The starting design is a 76-residue helical minibinder that sits against a largely loop-built surface of a putative hexapeptide transferase family protein from Flavobacteriaceae. Its third helix runs through the middle of the interface, while its fourth lies beside the target's C-terminal stretch.

Target sequence: MKKDIYLIGVGNYTEVIIELAQDCGFNIKGLYHYNHERLGEKVLGYPIIGCTEDLYQKDITGKNFAVTMGNNKMRHEIASKLRNLGAHTPNLIHPRAFISPSATLGQGCFIHLNAKISTNCTLGNDCVIDFNSLVAHHATLADACYMSSLAMVGSYCNIGERVLLGMNSLIIPLNLSIGNDCIVGAKSNVTKSFPEKCVLVGNPARKIKETE

Starting binder: SDEFFEEFEAWVKSLTPAEIKAVAEKLGNRLKEVMSDPEGDHEVVQMIVKMLGIIVDVDPDLKPQVGKVFDEVLGQ

In silico complex, binder last:
Amino acid sequence: MKKDIYLIGVGNYTEVIIELAQDCGFNIKGLYHYNHERLGEKVLGYPIIGCTEDLYQKDITGKNFAVTMGNNKMRHEIASKLRNLGAHTPNLIHPRAFISPSATLGQGCFIHLNAKISTNCTLGNDCVIDFNSLVAHHATLADACYMSSLAMVGSYCNIGERVLLGMNSLIIPLNLSIGNDCIVGAKSNVTKSFPEKCVLVGNPARKIKETE
Amino acid sequence: SDEFFEEFEAWVKSLTPAEIKAVAEKLGNRLKEVMSDPEGDHEVVQMIVKMLGIIVDVDPDLKPQVGKVFDEVLGQ
Repeated sequence: MKKDIYLIGVGNYTEVIIELAQDCGFNIKGLYHYNHERLGEKVLGYPIIGCTEDLYQKDITGKNFAVTMGNNKMRHEIASKLRNLGAHTPNLIHPRAFISPSATLGQGCFIHLNAKISTNCTLGNDCVIDFNSLVAHHATLADACYMSSLAMVGSYCNIGERVLLGMNSLIIPLNLSIGNDCIVGAKSNVTKSFPEKCVLVGNPARKIKETE
Repeated sequence: SDEFFEEFEAWVKSLTPAEIKAVAEKLGNRLKEVMSDPEGDHEVVQMIVKMLGIIVDVDPDLKPQVGKVFDEVLGQ
């Protein structure tokens, strides 16, 4: 039996999540937007039926939501608030993704086509593991990370909260720690640990932000 | 792709310093716009970050300007 789900967001990434939710067998009931200006418009045939802020005033207990903001902080804050009000944010795991039986995931994660989560990995809430990405064995990702397509977190590495790993980036399997709110640019190879709020690019990756 | 970033780097190297500065400003403004937009495309963020890295490599004098953009978007 299909379960109902509502989506938060109406942008291009929302279209990707519409397809993921369909692949997971959900029945999409409608979309919510940040304001009322697009009410009644459709995205891939699904109507925009309300404003996200209105949900915080309704009884949403037991309803399923997918929060489709690409911004890590926004996604996590909205999803957390919905859960605190009694809603569910189920993991959306593509049927062709691989999740090790020993891996632990929080809630609200999106695991896309051909993504692989290996032995004894731990993922927090609201993480996105995009197409063909790999979380290698014994790695940890805290809440609200985004691994863009083809990104790889090496074995035993620890990734902080709200980290963005760019397309085809690599964290080398040397027990590295990457602090909260770091951004790793596309095709960057990270070969050492970095504290929070670093912007990292290159091979080997270097901090390009001048402030500390 | 690698071809895109190689072509972008070659193009930036063909520019005057004033033109490179203008490109960095446009990319920085675009980054701020995307990151503040609830519907912003997150894949654009990591692409712009790479492009700004290339710009700083070509013209290191722009590192302070690029650094300020990142401070703003990271909430520092």

At one end of the site, binder Glu39 hydrogen-bonds to the backbone of target Val10 and Gly11. Further along, binder Val45, Val49, Phe70 and Leu74 cover a hydrophobic strip formed by target Leu164, Ile183, Val199 and Ile208. Every structure and binding effect here is computed rather than measured. Each variant is compared with the parent, meaning the best design up to that point.

Is binding to the target worse or better with serine in place of Gln76?

Prediction: Neither; it is about the same. Gln76, the binder's last residue, rests against target Lys197 and hydrogen-bonds to target Lys209. The shorter serine keeps neither contact, and binder Lys50 also leaves target Ala186, so these interactions seem to count for little.

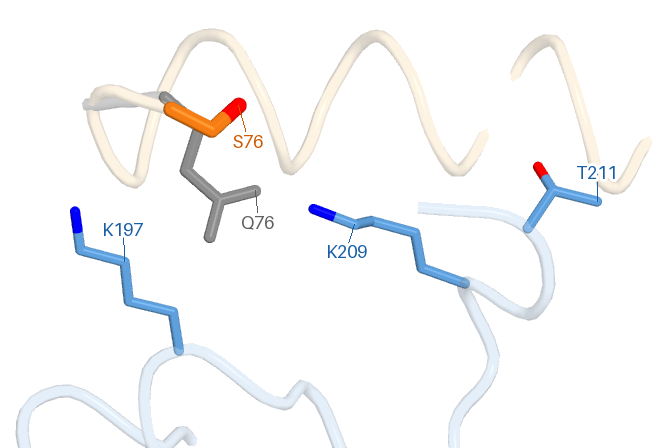
Serine (orange) in place of binder Gln76 (gray), with target Lys197, Lys209 and Thr211 in blue. Here and below, any dashes link polar atoms that lie close in one sampled model; the text counts only contacts that most of the models share.

Should I prioritize tyrosine in place of Asp57 when choosing which binders to make?

Prediction: No particular reason to; binding is essentially unchanged. Asp57, on the third helix, forms a salt bridge with target Arg206, whereas tyrosine finds no lasting partner. The bridge may be worth little, as is common when water competes for both charges.

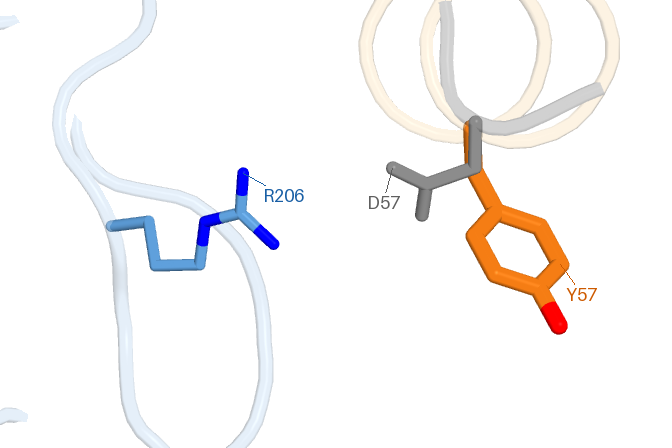
Tyrosine in place of binder Asp57, with target Arg206.

Does aspartate in place of Gly67 hurt binding?

Prediction: Yes, it hurts. Gly67, on the fourth helix, only grazes target Lys209. Aspartate presses against that lysine without forming a salt bridge, and binder Gln76 stops resting on target Lys197. Despite the complementary charge, a side chain here may nudge the end of the binder out of position.

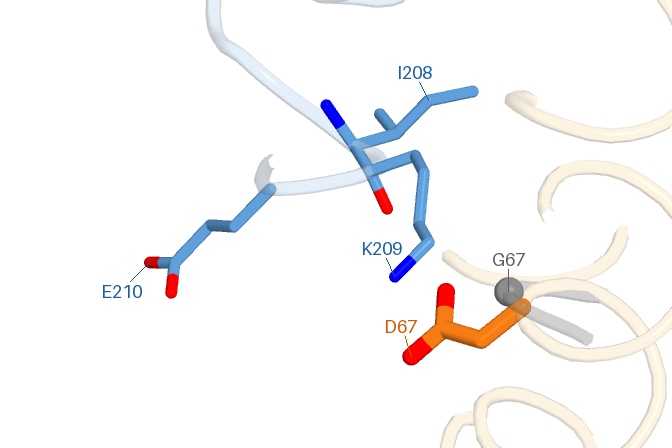
Aspartate in place of binder Gly67, with target Ile208, Lys209 and Glu210.

Would phenylalanine in place of Leu74 hurt how this binder sticks to the target?

Prediction: No, it likely has no real effect. Leu74, late in the fourth helix, lies against target Ile183 and Lys197, and the aromatic ring keeps only Ile183. Elsewhere, binder Phe5 reaches target Lys187 while binder Val49 loses target Val199. The gains and losses appear to balance.

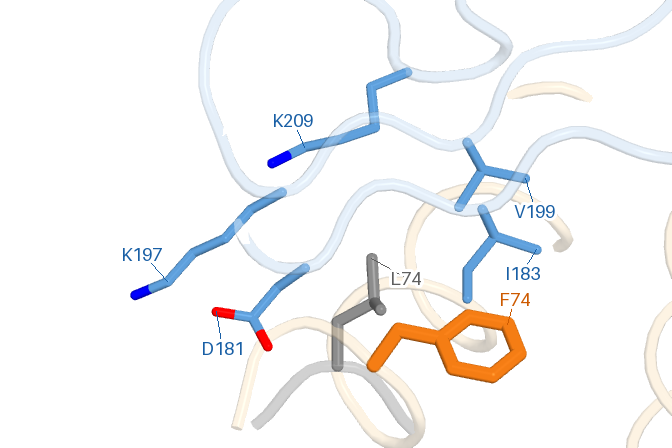
Phenylalanine in place of binder Leu74, with target residues including Ile183, Lys197 and Val199.

Weaker or stronger: the binder with isoleucine in place of Phe5?

Prediction: Neither. This first-helix position has no stable contact with the target in either the parent or the variant, which fits a neutral exchange of hydrophobic side chains. Binder Lys50 slips away from target Ala186, again at no apparent cost.

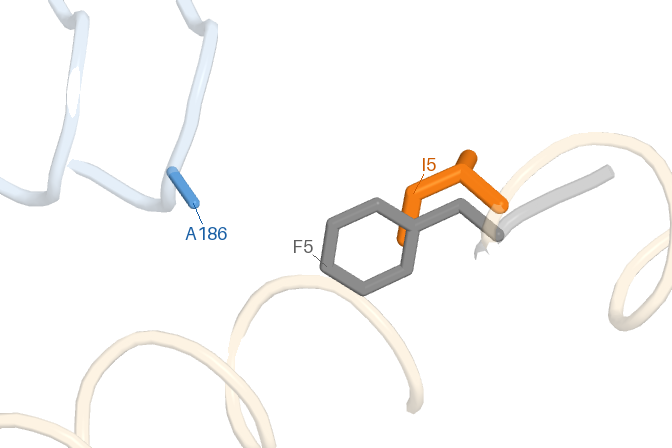
Isoleucine in place of binder Phe5, with target Ala186.

What does glutamate in place of Asp57 do to affinity for the target?

Prediction: It leaves affinity about where it is. Glutamate keeps the negative charge, but the longer side chain drops the salt bridge to target Arg206. Binder Met35 picks up target Ile183, and binder Lys63 lets go of target Glu210. Together with the tyrosine variant, this suggests the bridge is dispensable.

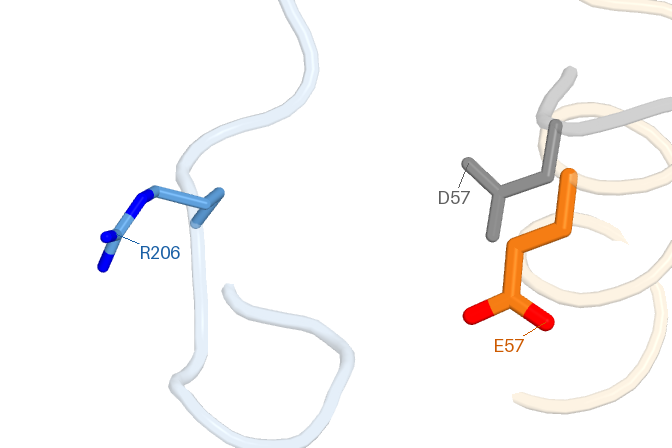
Glutamate in place of binder Asp57, with target Arg206.

Is binding worse or better with lysine in place of Gly53?

Prediction: Far worse. Gly53, on the third helix, is just within reach of target Val201, Arg206 and Ile208. With lysine, the binder cannot be placed reliably on the target, so there are no new contacts to interpret. A likely explanation is that glycine lets the helix approach closely, leaving no room for a long, charged side chain.

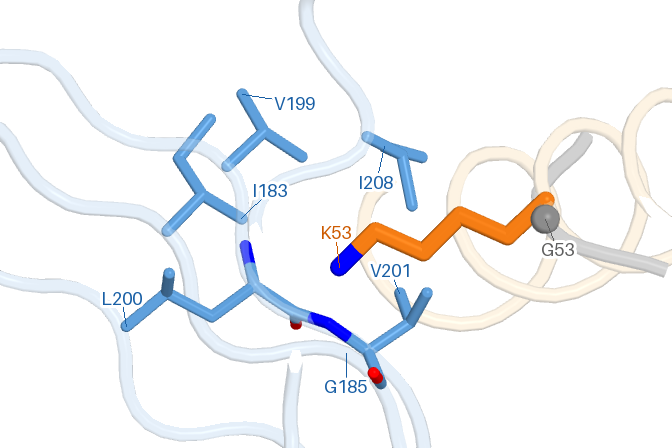
Lysine in place of binder Gly53, with the variant laid onto the parent's pose near target Val199, Leu200, Val201 and Ile208.

Should I prioritize aspartate in place of Gln76?

Prediction: There is no particular reason to; binding stays much the same. An acid might seem a natural partner for target Lys197 and Lys209, which the glutamine contacts, but aspartate settles on neither. Binder Lys50 also loses target Ala186. The chain's end may be too mobile to hold a useful charge pair.

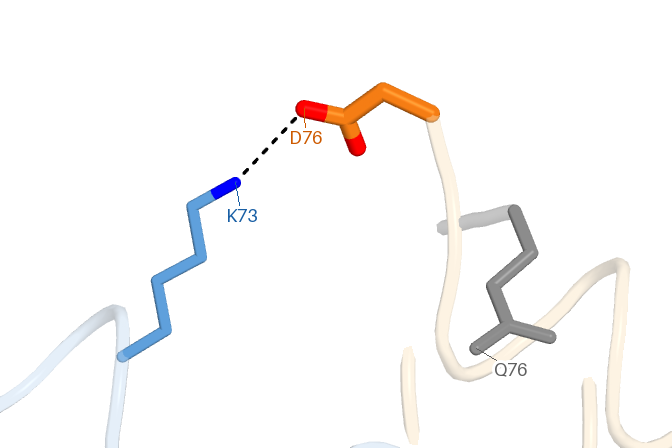
Aspartate in place of binder Gln76, with the parent laid onto the variant's pose and target Lys73 shown.

Does glutamate in place of Pro38 hurt binding?

Prediction: No, binding is essentially unchanged. Pro38, in the loop before the third helix, touches target Tyr34 and Met74. Glutamate keeps both and adds target Met69. Binder Phe5, Gln46 and Val49 gain contacts with target Lys187, Ala186 and Gly185, respectively. In what may be an even trade, binder Glu39 loses its contact with target Gly9 and its hydrogen bond to target Val10, and binder Lys63 leaves target Glu210.

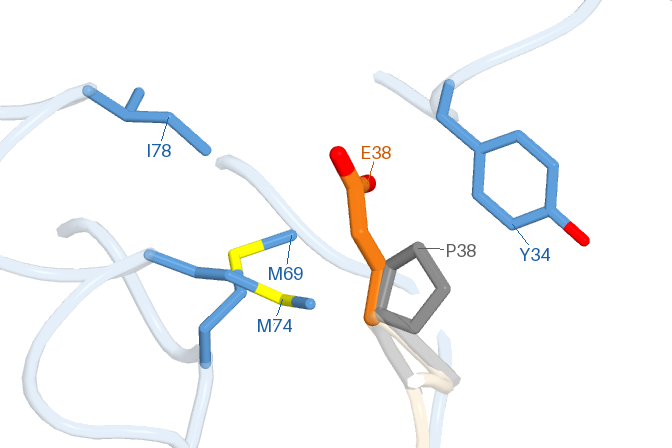
Glutamate in place of binder Pro38, with target Tyr34, Met69, Met74 and Ile78.

Would isoleucine in place of Phe70 hurt the binder's hold on the target?

Prediction: No, it should make little difference. From the fourth helix, both side chains lie against target Val199, Ile208 and Lys209, so hydrophobic bulk seems sufficient without an aromatic ring. Binder Lys50 and Lys63 lose touch with target Ala186 and Glu210, with no evident penalty.

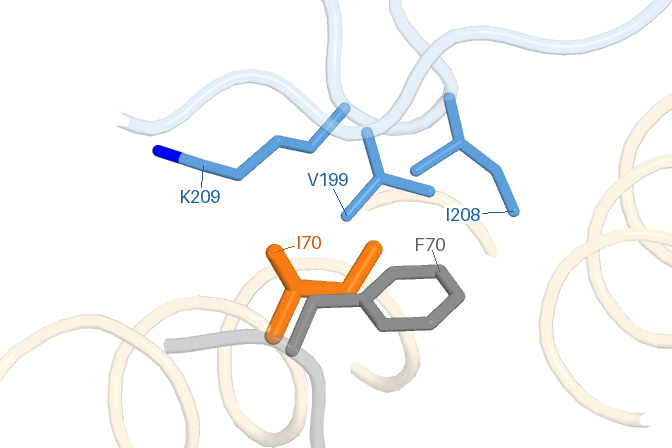
Isoleucine in place of binder Phe70, with target Val199, Ile208 and Lys209.

Weaker or stronger: the binder with asparagine in place of His42?

Prediction: Stronger, and this variant replaces the starting design as the parent. His42, early in the third helix, sits against target Gly70 and Tyr146. Asparagine keeps both, adds target Leu164 and hydrogen-bonds to the Gly70 backbone. Its compact amide plausibly suits that loop better than a ring does. Binder Met35 also meets target Ile183, and binder Val56 and Val66 meet target Ile208, suggesting a closer overall fit even though binder Lys63 leaves target Glu210.

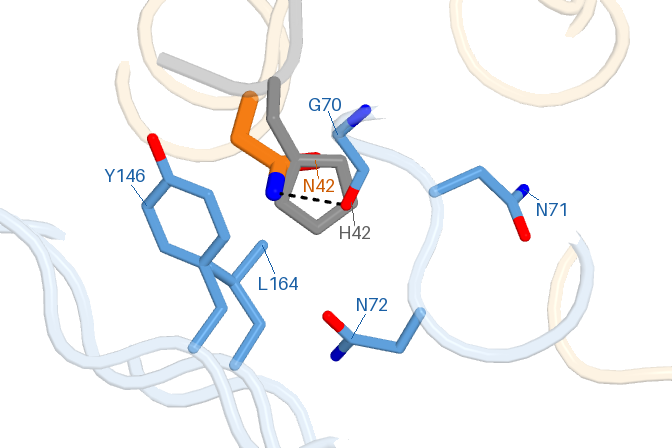
Asparagine in place of binder His42, with target residues including Gly70, Tyr146 and Leu164.

What does phenylalanine in place of Val66 do to affinity?

Prediction: It lowers it. In the parent, Val66 on the fourth helix nestles against target Ile208. The larger phenylalanine only brushes that residue. Binder Val56 loses Ile208 as well, and binder Leu74 loses target Cys198, although binder Phe70 gains target Lys209. The ring probably disturbs the packing around the target's isoleucine.

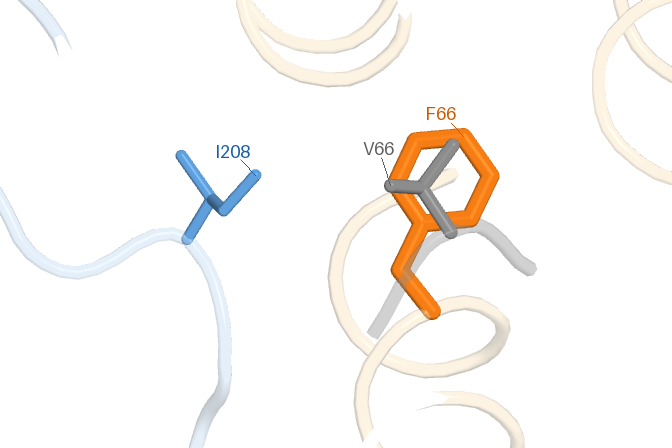
Phenylalanine in place of binder Val66, with target Ile208.

Is binding to the target worse or better with threonine in place of Gln46?

Prediction: Far better, so the mutation joins Asn42 in the parent. Gln46, on the third helix, lies against target Gly166 and Met167, hydrogen-bonding to target Ser148 and the Met167 backbone. Threonine gives up those bonds and fits against target Leu164, Gly166 and Gly185, while its own backbone hydrogen-bonds to that of target Ala186.

Elsewhere, binder Phe5 reaches target Lys187, binder Val49 meets target Gly185, and binder Gln76 bonds to the backbone of target Lys197. The shorter side chain seems to let the helix settle onto the target's glycines, a fit that may outweigh the lost hydrogen bonds.

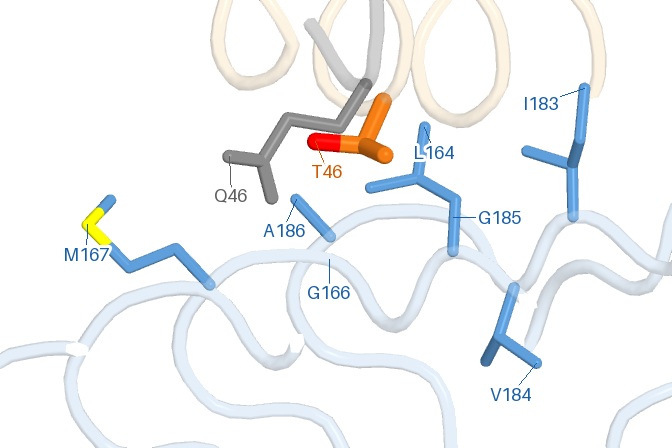
Threonine in place of binder Gln46, with target residues including Leu164, Gly166, Met167, Gly185 and Ala186.

Should I prioritize threonine in place of Lys50 when choosing what to make?

Prediction: Yes; binding rises, and the mutation is carried forward with Asn42 and Thr46. Lys50, a helical turn beyond Thr46, simply leans on target Ala186. Threonine instead hydrogen-bonds to that alanine's backbone, and binder Phe5 and Thr46 close in on the same residue. A short hydroxyl-bearing side chain probably suits this nearby backbone better than a long, flexible lysine.

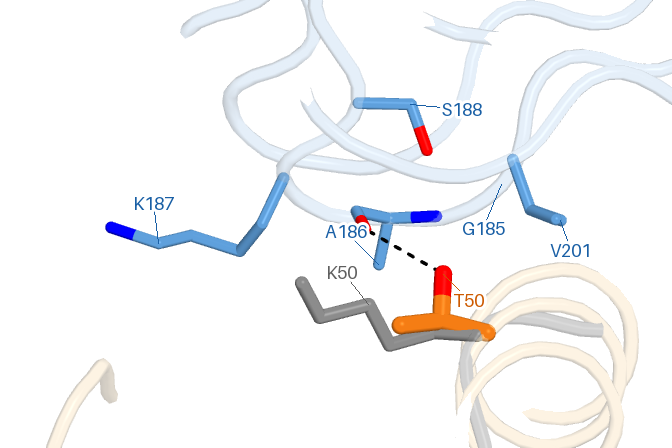
Threonine in place of binder Lys50, with target residues including Gly185, Ala186 and Lys187.

Does alanine in place of Val49 hurt binding?

Prediction: No, it is essentially unchanged, and the parent keeps its valine. Val49, on the third helix, covers target Gly185, Val199 and Val201, which alanine only skims. Binder Val45, Met47 and Val66 gain contacts with target Ile183, Ala186 and Ile208, respectively, and may compensate. Binder Glu39 no longer rests on target Val10, and binder Asp71 loses its bond to the backbone of target Glu210.

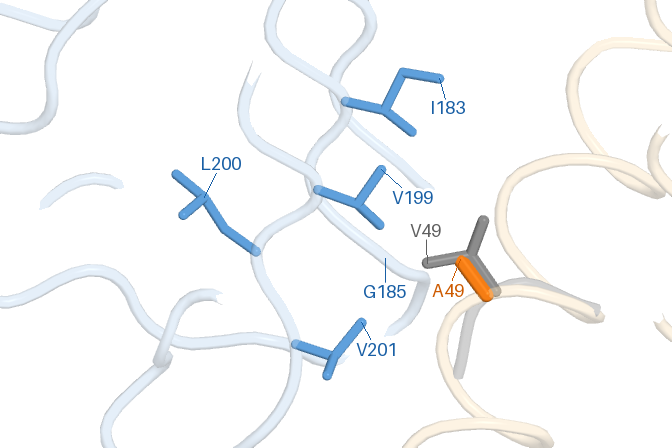
Alanine in place of binder Val49, with target residues including Gly185, Val199 and Val201.

Would glutamate in place of Lys63 hurt how this binder sticks?

Prediction: No, it likely has no real effect, and it is not carried forward. Lys63, on the fourth helix, touches target Glu212 in the parent. Glutamate instead forms a salt bridge with target Arg206, lies against target Ile208 and bonds to the backbone of target Lys209. Binder Pro64 and Val66 gain contacts too. These additions may be offset as binder Gly53 loses its backbone hydrogen bond to Arg206, and binder Thr46 and Val56 lose packing against target Ala186 and Ile208.

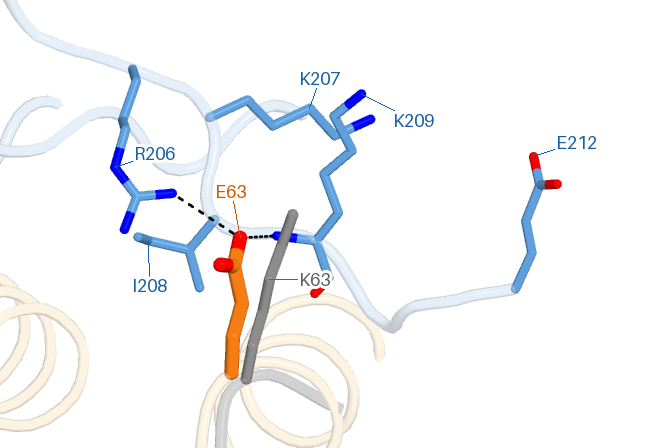
Glutamate in place of binder Lys63, with target residues including Arg206, Ile208, Lys209 and Glu212.

The best design overall combines asparagine in place of His42, threonine in place of Gln46 and threonine in place of Lys50. It is predicted to bind far better than the starting design, and its interface is modelled with confidence.

Final binder: SDEFFEEFEAWVKSLTPAEIKAVAEKLGNRLKEVMSDPEGDNEVVTMIVTMLGIIVDVDPDLKPQVGKVFDEVLGQ

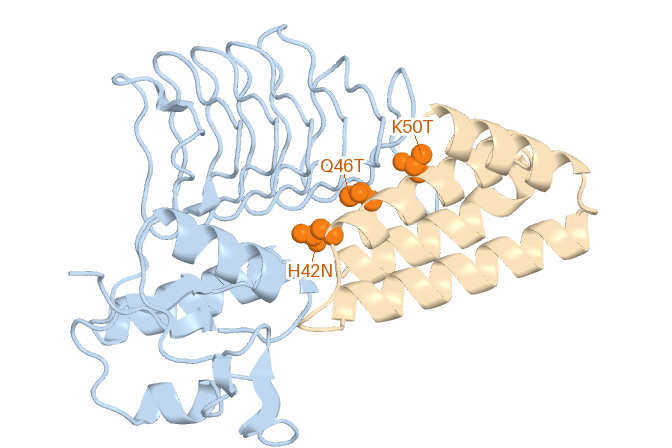
The whole final complex, with the target in pale blue, the binder in pale orange and the mutated side chains Asn42, Thr46 and Thr50 as orange spheres.

What does this target want from a binder? Above all, the predictions favor compact side chains along the third helix, where it faces the backbone of the target's loops. That means a small amide at binder position 42 to bond with target Gly70, threonine at 46 to fit against target Leu164, Gly166 and Gly185, and threonine at 50 to bond with target Ala186.

Around this center, the favored design keeps binder Glu39 on the backbone of target Val10 and Gly11, and hydrophobic side chains at binder positions 45, 49, 56, 70 and 74 over the target's hydrophobic strip. Positions 49, 70 and 74 each tolerate another nonpolar residue, while the mutations tried at 5, 38, 57, 63 and 76 make little predicted difference.

The predictions argue against added bulk where the binder approaches the target's C-terminal stretch. They favor valine over phenylalanine at binder position 66, glycine over aspartate at 67 and, most strongly, glycine over lysine at 53.